# A minibinder against a Cyclobacterium FMN-binding protein

The surface covered by this binder centred on one face of a helix and the loop that followed it, with strand residues along the rim. It offered a mixture of nonpolar, polar and charged side chains. It belonged to our target, a Cyclobacterium protein containing an FMN-binding domain of the pyridoxamine 5'-phosphate oxidase Alr4036 family.

Target sequence: MLFTASSSQKEVWSIIKNHLHLGASDPKHPFHFVNLCTLDGDQPDSRYVVLREVNAALQLFIYTDSRSEKIAQINKNPNVSLLFYHAEERCQVKINGKANIVSNTEIHKEHWKSIQKDAQKGYQSILAPKTTVSRPEEGWEQKSDFQSKNFSVISILPDQIECLQLDRRGHLRIAFDKVKNNWIPAWLVP

Starting binder, 66 residues long: DIIDEFSRKSLIAKQMIIMKKELGSKKKQKAFKKKLKKMSDDELRAHLRKLLKQSRKEAGDDDEAN

The two are predicted to dock like this:
Amino acid sequence: MLFTASSSQKEVWSIIKNHLHLGASDPKHPFHFVNLCTLDGDQPDSRYVVLREVNAALQLFIYTDSRSEKIAQINKNPNVSLLFYHAEERCQVKINGKANIVSNTEIHKEHWKSIQKDAQKGYQSILAPKTTVSRPEEGWEQKSDFQSKNFSVISILPDQIECLQLDRRGHLRIAFDKVKNNWIPAWLVP
Amino acid sequence: DIIDEFSRKSLIAKQMIIMKKELGSKKKQKAFKKKLKKMSDDELRAHLRKLLKQSRKEAGDDDEAN
Repeated sequence: MLFTASSSQKEVWSIIKNHLHLGASDPKHPFHFVNLCTLDGDQPDSRYVVLREVNAALQLFIYTDSRSEKIAQINKNPNVSLLFYHAEERCQVKINGKANIVSNTEIHKEHWKSIQKDAQKGYQSILAPKTTVSRPEEGWEQKSDFQSKNFSVISILPDQIECLQLDRRGHLRIAFDKVKNNWIPAWLVP
Repeated sequence: DIIDEFSRKSLIAKQMIIMKKELGSKKKQKAFKKKLKKMSDDELRAHLRKLLKQSRKEAGDDDEAN
């Protein structure tokens, strides 16, 4: 279990932040892959994304192809939800917040430089993600120029974090709501 | 870079999280925590970077993320 009924709200907060940071930095951590939910008008849309970075202010960063549907969706409606699950510890973490496509050239360049050359190749695909093809290998064609034109950085600013800890003795639910620059904890009915 | 911003307490907690499954028993976890508590802050940062590097290698070199 990540936390128990005897855990203080402050202890839970510290634990969840440590796991989020490790989700970004440790590719074996169960939070490395996260479900990102976006809005396509009134329709929810979702997919797994890789948690790339979590900074000290709890901004979360993911990378995507600029041509992807999630970019267009976020531009129209920035409200997003992230859903994490730690299967071994039986804990769900939900993060609600607003997504932003990073426009700052220096931040974009820093993130582009941080990924390996082999990973950069994924953004050199001639065809955009989800383009219909006759055979699977037709979507594999790439240019070798290693330019960042199809690379986008999504920054997510959380406004709520909710944790559900499954426990045979009684489930636990806690939320942290951002008010100005502070995170306000509350125990909730599970 | 962000590793340089983590507190000593956070550096220890993160390494306990990474190693929990491999260590298995509470006895081994306690012994490992005791070993970490003897390290300086710089040694803790270096050890965390080593654990993360090993984790990346074990996850596979085809992690497009890094």

Every structure and every verdict on binding here was computed, and none was measured. A script chose the changes, and each mutant was built from and compared with the best design so far, which I will call the parent.

## The target's helix and adjoining loop

At the start, the binder's first helix lay against target N18, H19, H21 and L22, while its third helix covered target S25 through K28. We begin with S55R, in that third helix, where the serine hydrogen-bonded to target D26 and rested against K28. The mutant was a better predicted binder and became the parent. Arginine lay against both target residues and formed a salt bridge with D26. Its fuller contact with the aspartate probably outweighed the nearby positive charge of target K28.

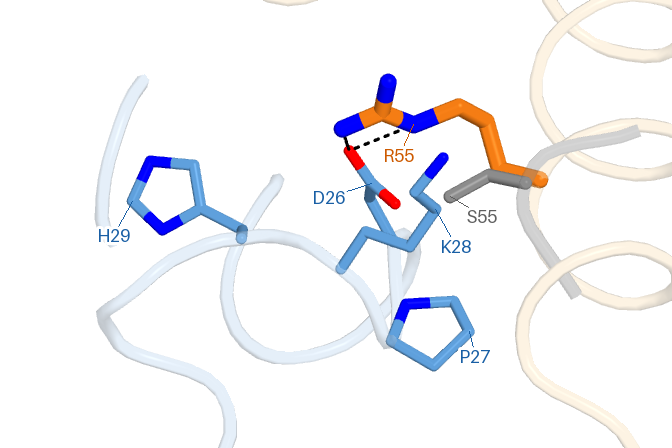
S55R beside target D26, P27, K28 and H29, with the old side chain gray, the new one orange and the target's residues blue. Each close-up shows one of several predicted models, with close polar atoms joined by dashes; some don't hold up in repeat predictions, and the text doesn't count them.

K14M replaced a first-helix lysine that hydrogen-bonded to target N18 and leaned on N18, H21 and L22. This change was predicted to improve binding and was kept. Methionine held the same neighbours without the hydrogen bond, suggesting that the patch preferred a flexible, nonpolar chain to a charged one.

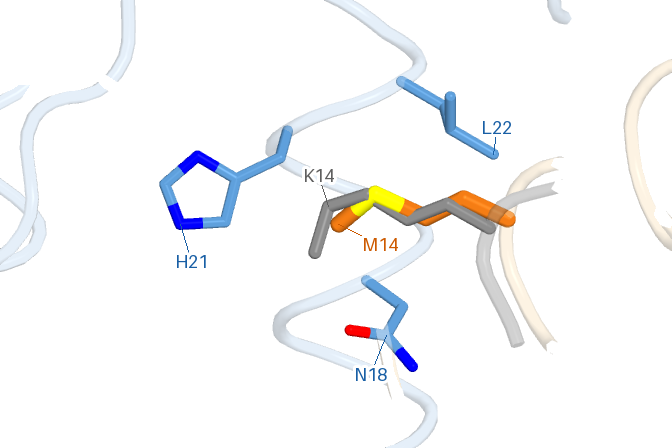
K14M with target N18, H21 and L22.

## The binder's tail and first helix

D62A altered the binder's acidic tail, where the aspartate hydrogen-bonded to target H32, contacted H32, F33 and V50, and made a backbone hydrogen bond with R52. Predicted binding was about the same, so the parent stayed. Alanine only grazed target F33, but binder D63 gained a salt bridge with target R52, which may have compensated.

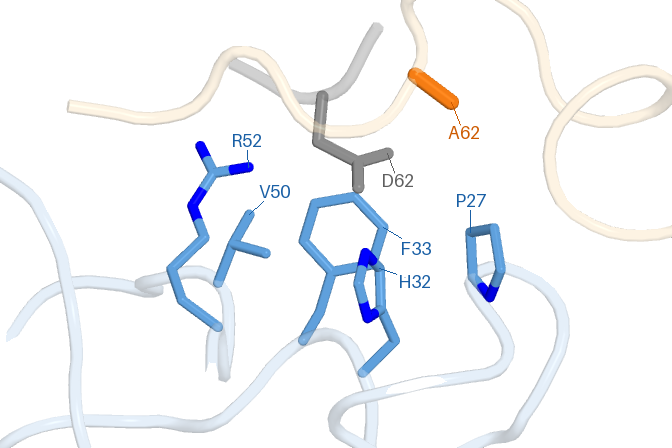
D62A among target H32, F33, V50 and R52.

Back on the first helix, A13Q lengthened a residue that had scarcely reached target N18. The mutant was predicted to bind about as well as the parent and was set aside. Glutamine met target I15 and hydrogen-bonded to N18, perhaps gaining only enough to pay for ordering a longer side chain.

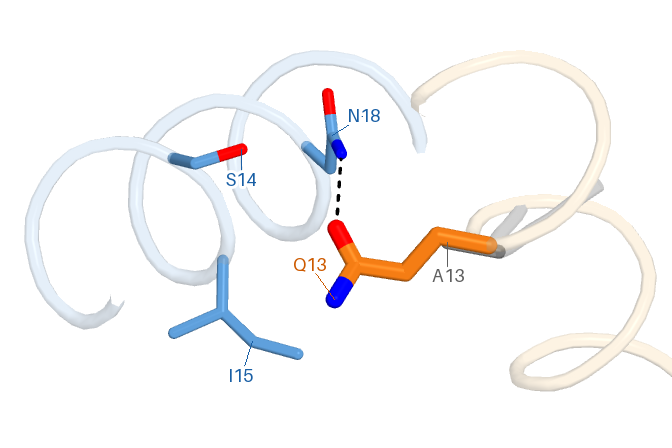
A13Q near target S14, I15 and N18.

E64D shortened a tail residue that, in this parent, rested on target V49. The change was neutral for predicted binding and was not kept. Aspartate merely brushed target R52, so the V49 contact had probably contributed little.

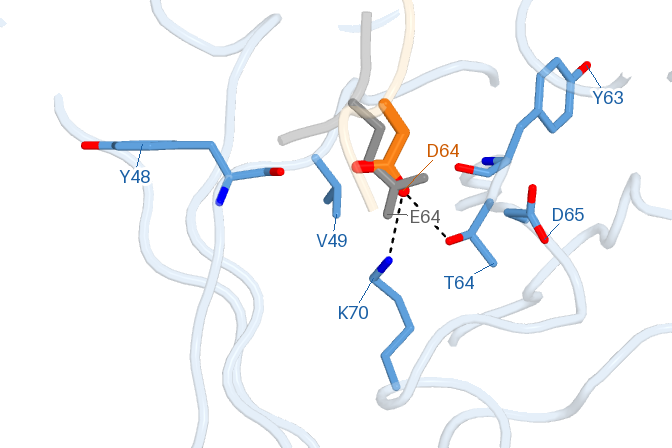
E64D with target residues including Y48, V49 and K70.

A13K put a positive charge in place of the binder alanine at the fringe of target N18. The result was a poorer predicted binder. Lysine hardly reached N18 either, while binder A65 met target F33 and binder D61 no longer sat near target D118. These contacts did not explain the loss.

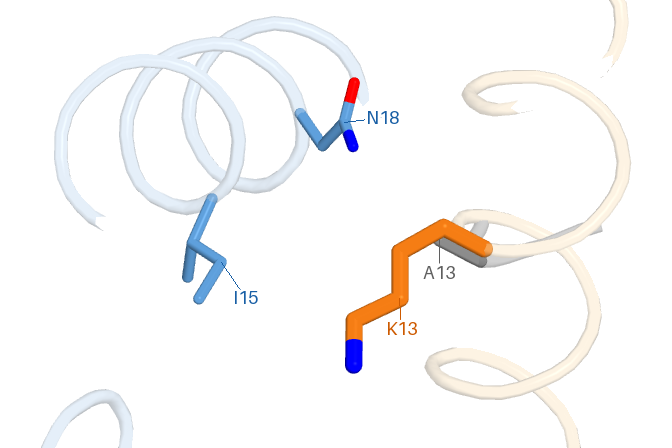
A13K next to target I15 and N18.

## Across the binding face

F6M, L52A and R55Y came together. In the parent, binder F6, in the opening loop, lay on target H21, third-helix L52 covered target S25 and D26, and R55 paired with target D26. This mutant was predicted to bind far worse. It could not be placed reliably on the target, leaving no new contacts to interpret. Disturbing several supports at once may have been too much, but no single change could be blamed.

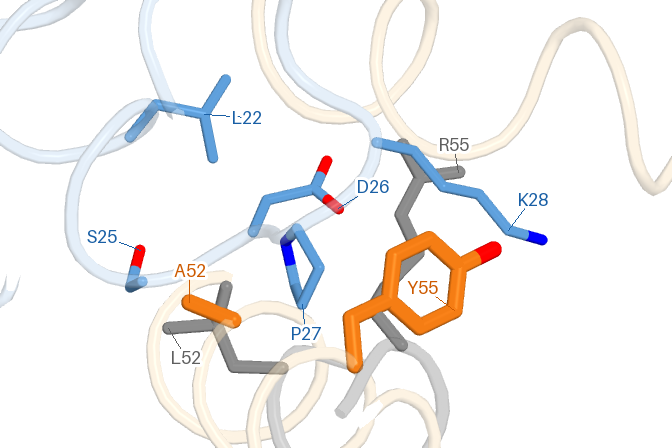
R55Y and L52A with target L22, S25, D26, P27 and K28.

Another mutant combined S10Q, A13H and R56L. Binder S10 had hydrogen-bonded to target N18, which A13 just skimmed, while third-helix R56 lay on target P27 and hydrogen-bonded to the S25 backbone. Together the changes were predicted to impair binding. Binder Q10 and H13 both hydrogen-bonded to target N18, and H13 also met target I15, but the new leucine made only glancing contact with target P27 and Q116. Losing the arginine's hold was a plausible cause, though it was not isolated.

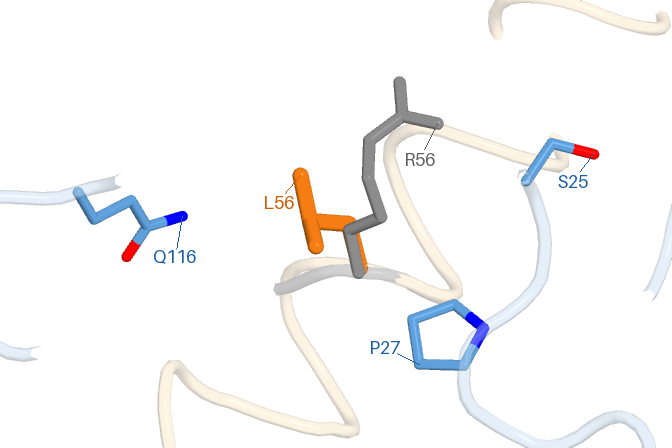
R56L beside target S25, P27 and Q116.

F6Y, L52M and E64D replaced binder residues that touched, respectively, target H21, the S25 and D26 pair, and V49. The combination made a poorer predicted binder. Tyrosine stayed on target H21 and added a hydrogen bond, methionine kept the leucine's partners, and aspartate lightly brushed target A119. Nothing there clearly accounted for the decline, especially as E64D alone had been neutral.

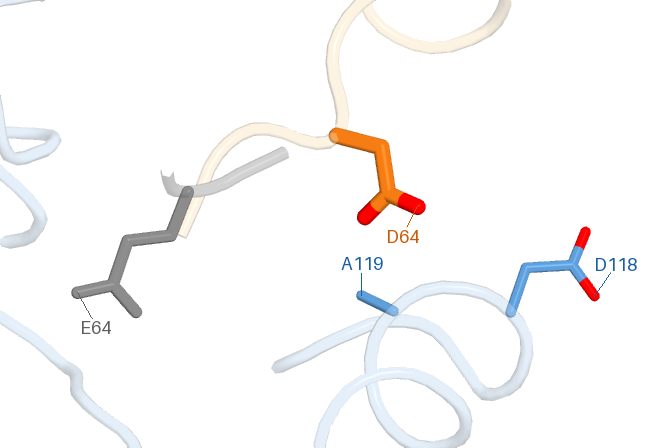
E64D near target D118 and A119, with the old binder laid onto the new pose.

## Charged side chains around the interface

R55Q removed the charge from the binder arginine that formed a salt bridge with target D26 and sat close to K28. Predicted binding held about level, and the parent kept its arginine. Glutamine lay against target D26 and hydrogen-bonded to it. So the salt bridge seemed dispensable: what arginine and glutamine shared, and serine lacked, was a long polar side chain that could rest on the aspartate as well as bond to it.

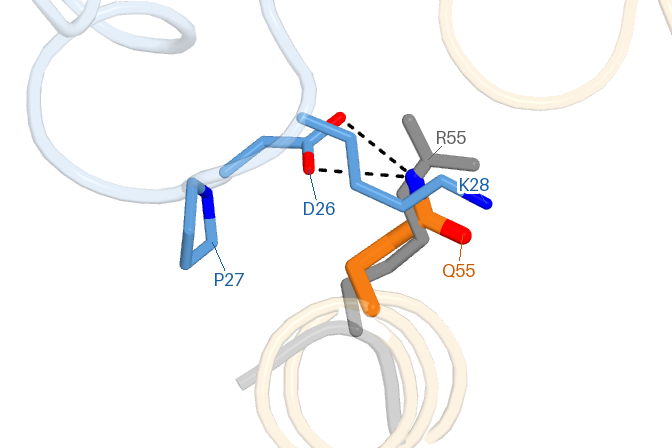
R55Q facing target D26, P27 and K28.

D63T changed a tail aspartate in faint contact with target V50. The mutant was neither a better nor a poorer predicted binder, and was not carried forward. Threonine found no lasting partner, while binder D62 gained a salt bridge with target R52. Neighbouring acids in the tail could apparently stand in for each other.

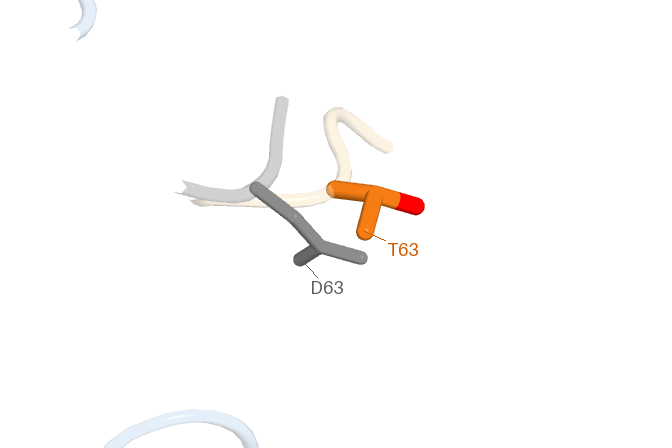
D63T, with no target residue close enough to be drawn.

K20R, R55F and D62L were made together. Binder K20, in the first helix, had a salt bridge with target E89, R55 had its own with target D26, and D62 engaged target H32, F33, V50 and R52. These changes were predicted to impair binding severely. The new arginine paired with target E88 and E89, and binder D63 with target R52, but phenylalanine kept only target K28 and leucine only F33. Since D62A had been tolerated, I would suspect the lost contact with target D26, although this mutant could not separate the causes.

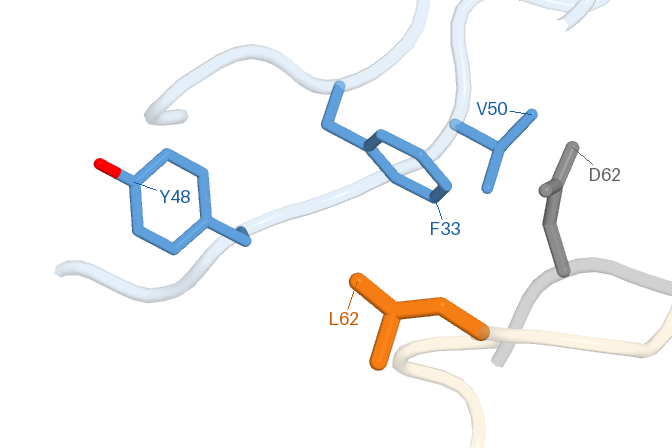
D62L with target F33, Y48 and V50, the old binder overlaid on the new pose.

## Around target H21 and P27

M14H put a polar ring where the binder's methionine nestled against target N18, H21 and L22. The mutant was predicted to bind worse. Histidine touched the same residues and hydrogen-bonded to target N18, as lysine had. Both fell short of methionine, so nonpolar fit probably mattered more here than that bond.

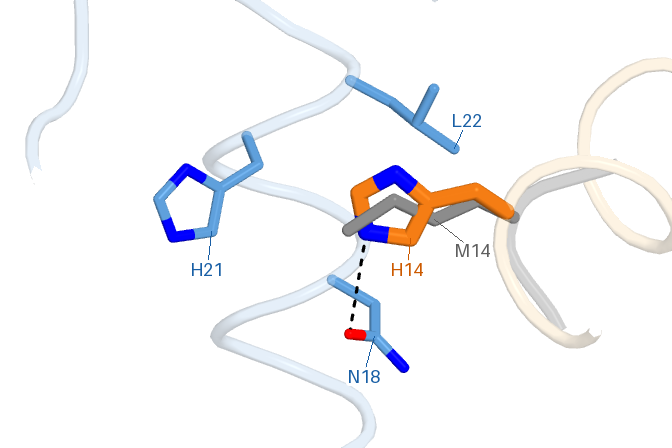
M14H against target N18, H21 and L22.

F6Y, L52I and D61Y were then combined. Binder F6 had rested on target H21 and L52 on target S25 and D26, while D61, in the tail, sat near the like charge of target D118. This mutant was predicted to bind better and became the parent. The pose shifted: binder Y6 added a hydrogen bond to target H21, I52 kept only target S25, and Y61 lay against target P27 and Q116 and hydrogen-bonded to H32. Trading a possible repulsion for aromatic contact was an attractive explanation, but none of these changes was tested alone, and F6Y had also appeared in a poorer predicted binder.

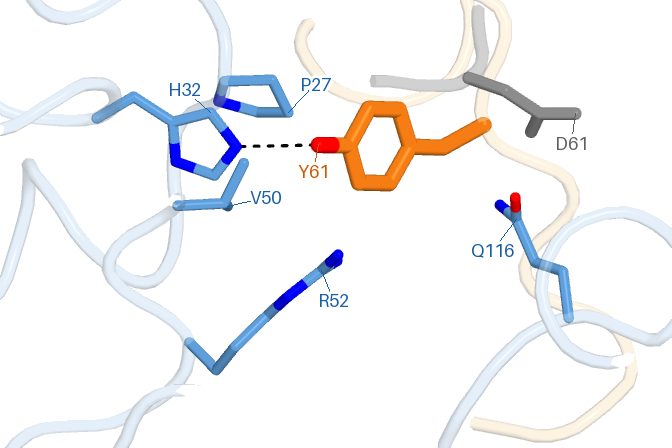
D61Y among target P27, H32 and Q116, with the old binder superimposed on the new pose.

R56Y replaced the binder arginine that still lay on target P27. The change was predicted to impair binding and was dropped. Tyrosine also rested on P27, but binder Y61 lost its hydrogen bond to target H32. A second ring near the same proline may have disturbed the first.

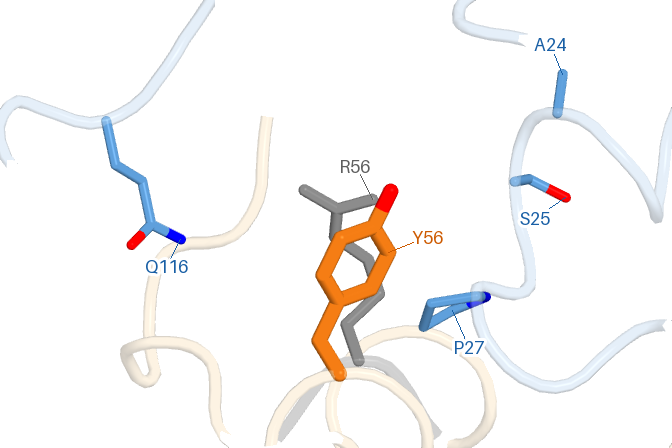
R56Y with target A24, S25, P27 and Q116.

## The whole interface

The best design overall carried F6Y, K14M, L52I, S55R and D61Y, and it was a far better predicted binder than the start, with a confidently modelled interface.

Its sequence: DIIDEYSRKSLIAMQMIIMKKELGSKKKQKAFKKKLKKMSDDELRAHLRKLIKQRRKEAGYDDEAN

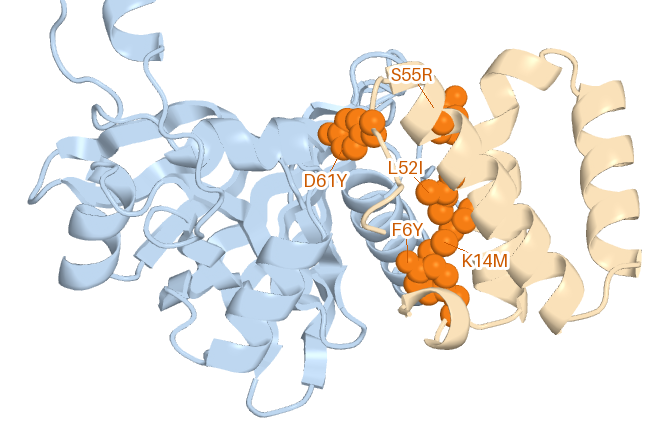
The final complex, with the target pale blue, the binder pale orange and the side chains that differ from the start as orange spheres.

So what did this target want? Against its N18, H21 and L22, the predictions favored flexible, nonpolar methionine at binder position 14 over lysine or histidine. Binder I17 and I18 also covered target L22, though neither was varied. Around them, the best design had an aromatic ring at position 6 on target H21, a polar residue at 10 for target N18, and a positive charge at 20 for target E89.

Along the target's loop, the predictions favored a long polar residue at binder position 55, arginine or glutamine, to engage target D26, and arginine at 56 over target P27. Tyrosine at binder 61, reaching target P27, H32 and Q116, was favored in the company of binder Y6 and I52.

The predictions argued against lysine at binder position 13 and tyrosine at 56. Less certainly, because other changes came along, they also discouraged aromatic rings at 55 and leucine at 56. Single changes at tail positions 62 to 64 made little difference, and an added hydrogen bond or salt bridge was no guarantee of a better predicted binder.